Designing a minibinder for a Sinorhizobium BON domain

The surface the binder covers is a set of β-strands and loops, together with part of the N-terminal segment, on a BON domain-containing protein from Sinorhizobium. It mixes aromatic side chains, accessible backbone and acidic groups.

The target sequence is: MSDTSNIFHVFPKKTKKRSEEPDIETAVTQALSSTGALDASYVFVTADGAEVTLAGWVHTRREIATAIDIACSVSGVRAVRNELSLD

The starting design, a helical minibinder of 92 residues, is: QSEDSPEEEELIAALEEEVRQAMESSDPKEALDRAVQVFKQVDFEDFSPNSLTRIRGLIGDFVEFLKERGLSRRAIAFERALLKRIERYLNQ

Structure prediction before any mutation:
């Protein structure tokens, strides 16, 4: 049995107030995961207002640049702070 | 100080068990992969300060486990990412 699959039913995401506006943190996370241009498995996204911090690690310098580009392109993001490490 | 809700306690207990099982692993890289998947799904806004303090301690224990097994760079990155989020809510 995959432990990862079963864990997600125990940790339900908090449902935002039924606002039509997507959470910036969620939007950046989804953009990074959907790109295919980097492995975002180890990237943690934290938003404080319109400022997004990318933390964790990626495999290459190009992936850092890609992650920053993607985060900057997300609606509502005014600043991106890079705290990513190279693995 | 009131106790956590039954739902919140269940979530904390599940986190503690998952980390405990990860720390029993003979493969610390796999243990870290499991922990990352778990903690990426956690929304720290949902937890009381008491629960956040417990989670912070749990993260610290796991970070030391990783450092002892040669994964110090990843352990530091993991800790920094999660503590930034937790500390936003601890001082409310």
């Amino acid at each position: 049995m995959s432990d990862t699959s079963n864990i997600f039913h125990v940790f339900p995401k908090k449902t935002k107030k039924r606002s039509e506006e997507p959470d910036i943190e969620t939007a950046v996370t989804q953009a990074l995961s959907s790109t295919g241009a980097l492995d975002a498995s180890y990237v943690f996204v934290t938003a404080d207002g319109a400022e997004v911090t990318l933390a964790g690690w990626v495999h290459t310098r190009r992936e850092i640049a890609t992650a920053i580009d993607i985060a900057c392109s997300v609606s509502g993001v005014r600043a991106v702070r890079n705290e990513l490490s190279l693995d | 100080q009131s106790e956590d809700s039954p739902e919140e306690e269940e979530l904390i207990a599940a986190l503690e068990e998952e980390v405990r099982q990860a720390m029993e692993s003979s493969d610390p890289k796999e243990a870290l992969d499991r922990a990352v998947q778990v903690f990426k799904q956690v929304d720290f806004e949902d937890f009381s300060p008491n629960s956040l303090t417990r989670i912070r301690g749990l993260i610290g224990d796991f970070v030391e486990f990783l450092k002892e097994r040669g994964l110090s760079r990843r352990a530091i990155a993991f800790e920094r990412a999660l503590l930034k989020r937790i500390e936003r809510y601890l001082n409310q």

At the outset, binder helix 1 meets the N-terminal segment, helix 2 lies across target Y42 and F44, and helix 4 runs from target W57 toward T46. Each step makes replacements in the binder and compares the variant with the incumbent, the best design so far. All structures and outcomes here are computed, not measured.

Swapping in A77L/R88H is predicted to leave the binder a much stronger partner for the target. Both positions lie in helix 4. A77 sits against target G56 and W57; the longer leucine spans W57 and D87, and binder R80 gains a hydrogen bond to target S85. H88 gives up the arginine's bond to the backbone of target A47 and finds no lasting partner. Better coverage of the tryptophan is a plausible cause, though the replacements are not tested separately. This variant becomes the incumbent.

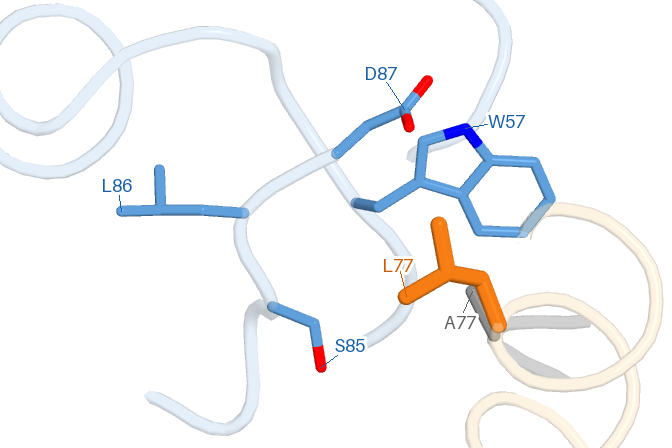
A77L near target W57, S85, L86 and D87, with the old binder laid onto the new pose, the old side chain gray, the new one orange and target residues blue. Only one of the repeated predictions is pictured each time, with dashes for its possible hydrogen bonds; the text follows the consensus of the predictions, so the two can differ.

Incorporating F78D/K84R is predicted to reduce affinity sharply. In the incumbent's helix 4, F78 rests on target W57 and K84 forms a salt bridge with target E83. The variant cannot be placed reliably, so its contacts are unknown. Trading a phenyl ring for a carboxylate beside tryptophan is the likelier fault, since burying a charge is costly. The incumbent stays.

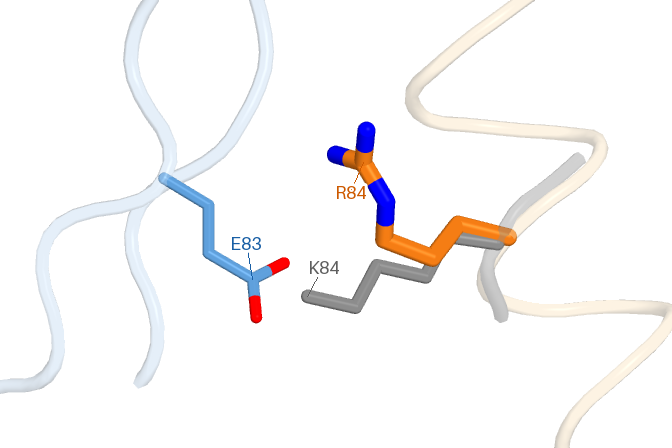
K84R near target E83, with the variant laid onto the earlier design's pose.

For E7Y/K84M, the prediction is a setback. Position 7, in helix 1, goes from grazing target P12 to having no persistent contact. Methionine at 84 cannot form the salt bridge and hardly reaches target E83. That contact may be lost with nothing to compensate, although the tyrosine could also contribute. Neither replacement is kept.

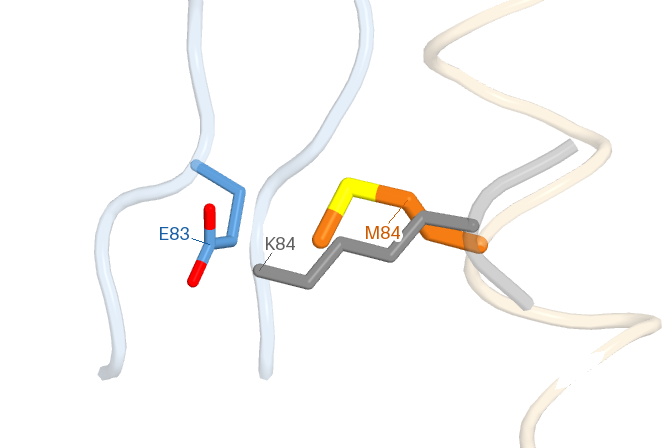
K84M beside target E83.

The L77W/L82W double mutation severely compromises predicted affinity. W77 still covers target W57 and D87 and adds a hydrogen bond to S85, while W82, also in helix 4, touches target F44 as the leucine did. Nearby, however, binder R73, R74 and R80 lose contacts with the target's C-terminal loop. The bulky rings may disturb the seating of the helix, and the leucines remain.

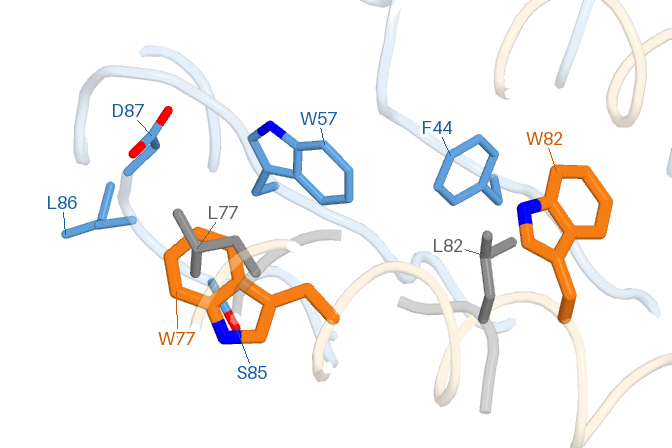
L77W/L82W with target F44, W57, S85, L86 and D87.

The L77E/R85Q variant is expected to associate far less readily than the incumbent. E77 touches target W57 and hydrogen-bonds to S85, but leaves D87. Further along helix 4, Q85 exchanges the arginine's contact with target T46 for a bond to the backbone of V45. The pose moves, and binder R80 lets go of target S85. A carboxylate probably suits the space between a tryptophan and an aspartate poorly. The variant is dropped.

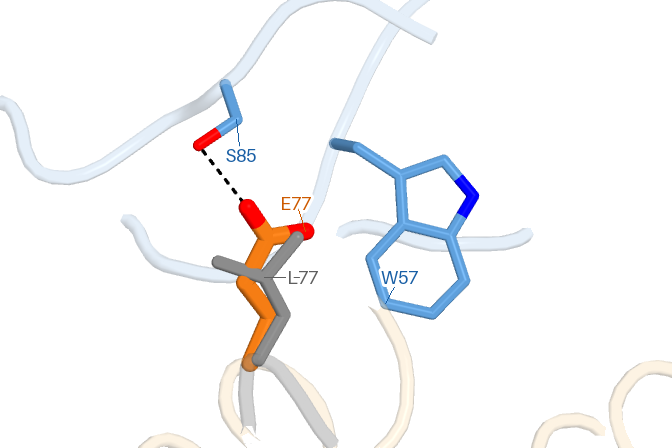
L77E near target W57 and S85, with the old binder laid onto the new pose.

Swapping in D33I/K40Q gives what is modelled as a much weaker binder. Both sites are in helix 2. Isoleucine still touches target Y42 but cannot make the aspartate's hydrogen bond to it. K40 lies along target F44 and bonds to the backbone of A40 and S41; glutamine keeps the ring contact but bonds to the V43 backbone instead. Lysine's long chain and charged tip seem better matched to a ring with carbonyls beyond it. The incumbent holds.

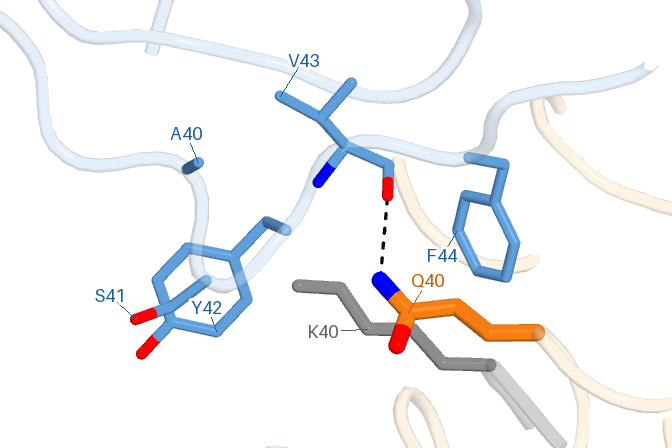
K40Q beside target residues A40 through F44.

Incorporating K40L/F78Y is expected to lower affinity greatly. No dependable pose emerges, so we can reason only from the old contacts. Leucine has no side-chain donor for the backbone of target A40 and S41, and tyrosine adds a hydroxyl to the ring that meets target W57. Either could be responsible, and neither is carried forward.

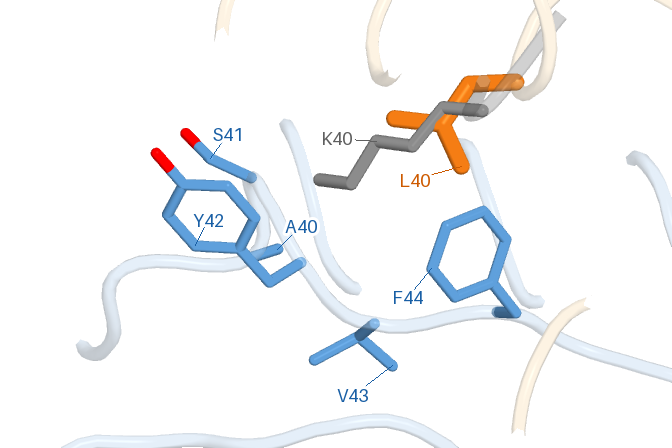
K40L with target A40, S41, Y42, V43 and F44.

In summary, L32N/K84R is a large predicted setback. L32, in helix 2, leans on target W57, whereas the polar asparagine only brushes W57 and Y42. R84 keeps the positive charge yet scarcely meets target E83, and binder R74 loses its close fit against target D87. Uncovering the tryptophan may be costly, and the arginine shows that matching charge does not guarantee a salt bridge. The incumbent is unchanged.

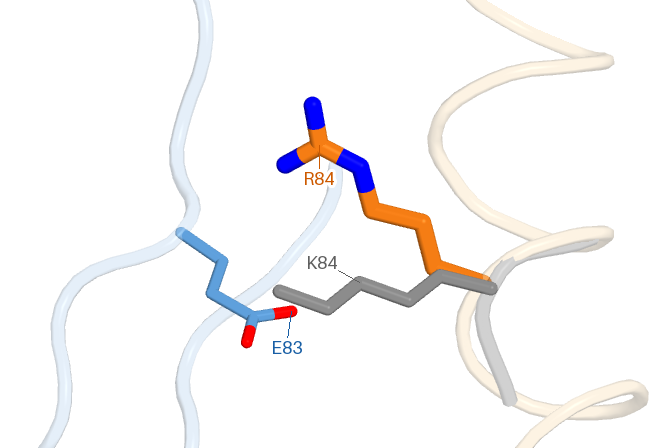
K84R beside target E83.

The D33Y/K40I mutation pair is computed to compromise affinity heavily. Y33 spreads over target S41 and Y42, and I40 stays on F44, but the hydrogen bonds from both positions disappear. Binder Q37 picks up a bond to the target S41 backbone, evidently without making good the loss. Greasy contact seems a poor substitute for the original polar groups here, and the pair is discarded.

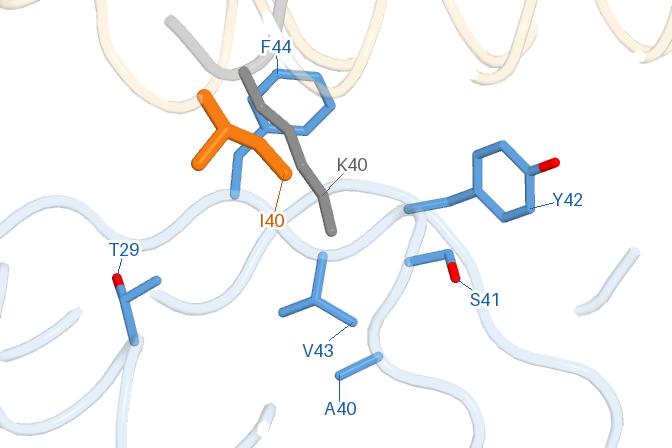
K40I with target T29 and residues A40 through F44.

The D33E/K84H variant is predicted to associate less readily than the incumbent. Glutamate preserves the charge at 33 and still touches target Y42, but the hydrogen bond is gone, perhaps because the extra methylene misplaces the carboxylate. H84 makes only glancing contact with target E83. With both sites changed, the cost cannot be assigned to one. The incumbent stands.

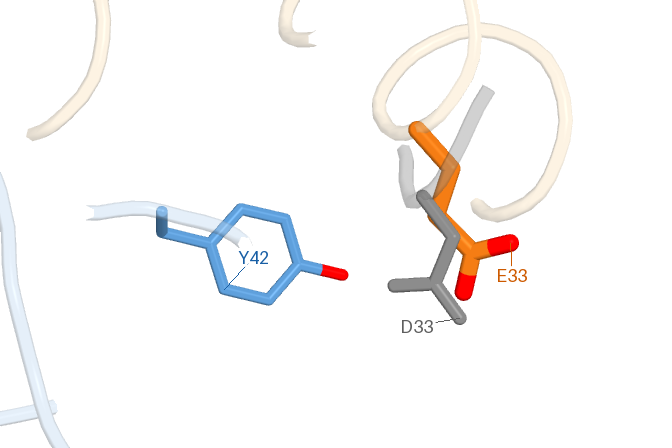
D33E beside target Y42.

Swapping in R74K/K84I/R85I yields a stronger binder in the prediction. All three lie in helix 4. K74 keeps the salt bridge to target D87 but leaves W57. I84 rests against target E83 without a salt bridge, and I85 trades a hydrogen bond to target T46 for nonpolar contact with F44 and T46. The pose adjusts, bringing binder H88 onto target D48 and binder Y89 into a hydrogen bond with T46.

The compact isoleucines may let the helix settle against the strands, though no replacement is isolated. The salt bridge at 84 is thus dispensable in this setting; what the arginine, methionine and histidine variants lack may be close contact with E83. The triple variant becomes the incumbent.

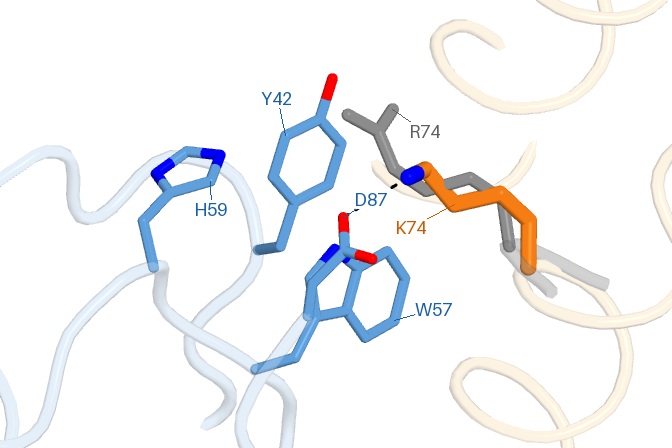
R74K with target Y42, W57, H59 and D87.

Incorporating L11F/K40T reduces predicted affinity. In helix 1, the new phenylalanine meets target F11 and P12, where the leucine met V10. The short threonine still touches target F44 but loses the bonds to the backbone of A40, S41 and V43, and the pose changes. Every variant lacking K40 has fared worse, which suggests that the lysine matters, although each carries a second replacement. Both original residues stay.

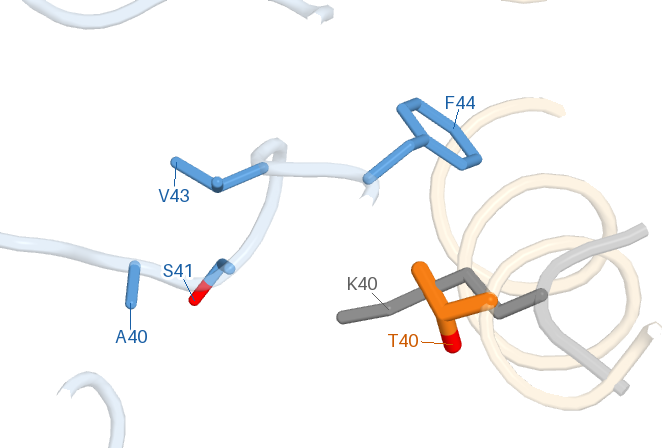
K40T near target A40, S41, V43 and F44.

The computed summary for D43R/Y89F is an improvement. D43, in the loop after helix 2, only grazes target P12. Arginine there forms salt bridges with target D23 and E25 and a hydrogen bond to T26. In helix 4, F89 gives up the tyrosine's bond to target T46 and lies against D48. As the binder repositions, its H88 and Q92 hydrogen-bond to D48, and its I85 moves from target F44 to A55. Reversing a charge near an acidic patch is the most evident explanation, but F89 may share the credit. This is the new incumbent.

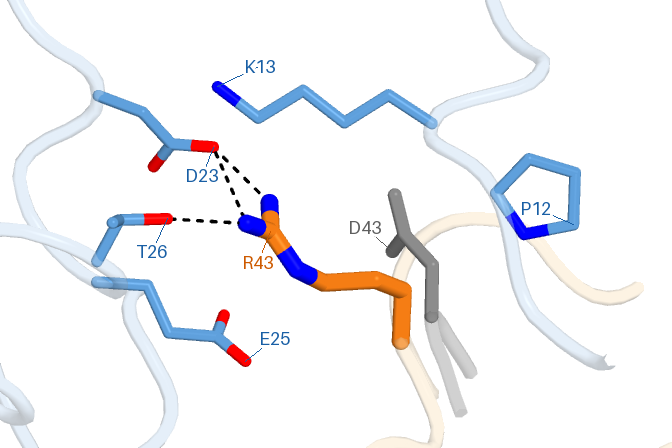
D43R with target P12, K13, D23, E25 and T26.

The L15F/E45D mutation pair is predicted to spare affinity. Position 15, in helix 1, has no regular partner as leucine or phenylalanine. In the loop, aspartate at 45 leaves a negative charge near target E25, just as glutamate does. Binder L11 slips off target F11 at no apparent cost, and the incumbent is retained.

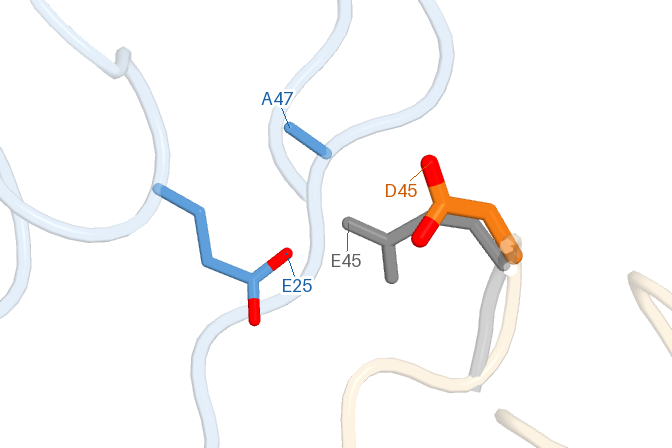
E45D near target E25 and A47.

The E45A/R73K variant is modelled as associating about as readily as the incumbent. Alanine removes the like charge near target E25 and just brushes A47. K73, in helix 4, keeps the salt bridge to target D87 but loses the bond to the L86 backbone, while binder H88 gains one to target R81. These changes may cancel, or each may matter little. The variant is not adopted.

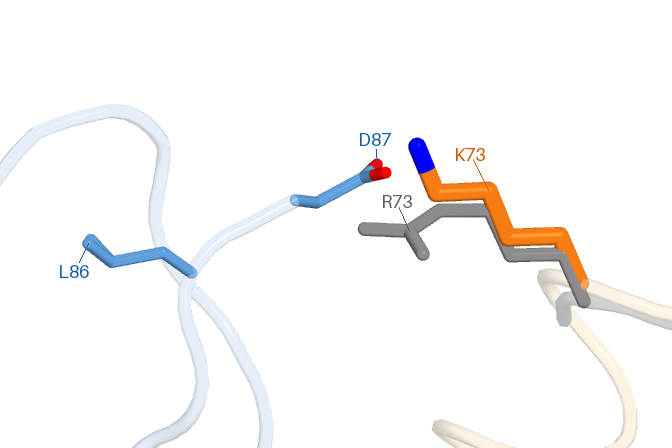
R73K beside target L86 and D87.

Swapping in V38A/D46K leaves an about equally good binder, by prediction. V38, in helix 2, no longer has a consistent contact in this pose, and alanine has none either. Loop residue D46 barely reaches target K14, and lysine finds no partner. Both sites appear peripheral, so the incumbent continues.

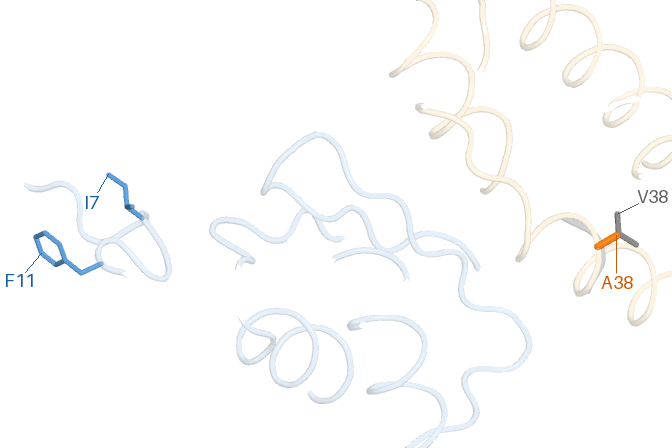
V38A near target I7 and F11.

Incorporating E45M/R80T is not expected to alter affinity appreciably. Methionine removes the like charge near target E25 and lightly touches A47 and D48. In helix 4, threonine loses the arginine's salt bridge to target E83 and its hydrogen bond to S85. Relief at one site could offset loss at the other, but the contacts do not settle this. The incumbent remains.

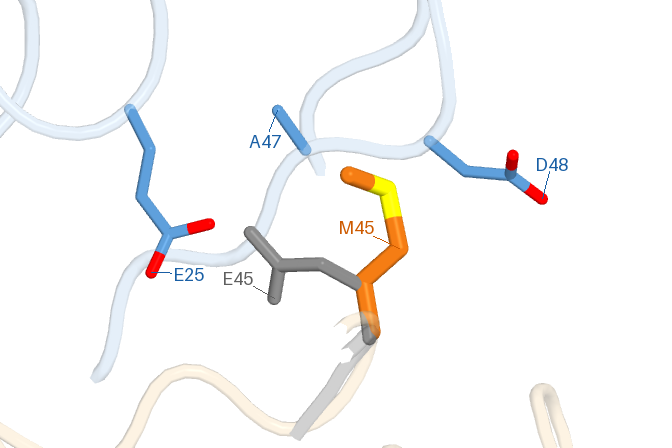
E45M near target E25, A47 and D48.

The best design overall carries D43R/R74K/A77L/K84I/R85I/R88H/Y89F. It is predicted to bind far better than the start, with a confidently modelled interface.

Its sequence is: QSEDSPEEEELIAALEEEVRQAMESSDPKEALDRAVQVFKQVRFEDFSPNSLTRIRGLIGDFVEFLKERGLSRKAILFERALLIIIEHFLNQ

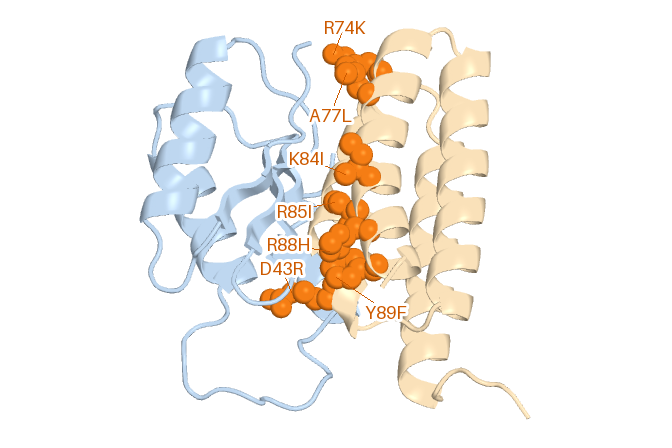
The whole final complex, with the target pale blue, the binder pale orange and side chains that differ from the start as orange spheres.

The predictions favor a nonpolar center on the target's aromatic rings: binder L32, L77 and F78 around target W57, and binder V36, A81 and L82 against target F44. Beside this center they favor precise polar groups, with binder D33 bonding to target Y42 and binder K40 reaching past F44 to the backbone of A40 and S41. Along the strands, they favor isoleucines at binder 84 and 85, against target E83, T46 and A55.

At the acidic rim, the favored design sets R43 against target D23 and E25, basic residues at 73 and 74 against target D87, and H88, F89 and Q92 around target D48. Binder positions 15, 38, 45 and 46 look tolerant. Bearing in mind that the replacements always come in groups, the predictions argue against acidic or small polar side chains facing target W57, tryptophans together at binder 77 and 82, and giving up the hydrogen bonds of binder D33 and K40.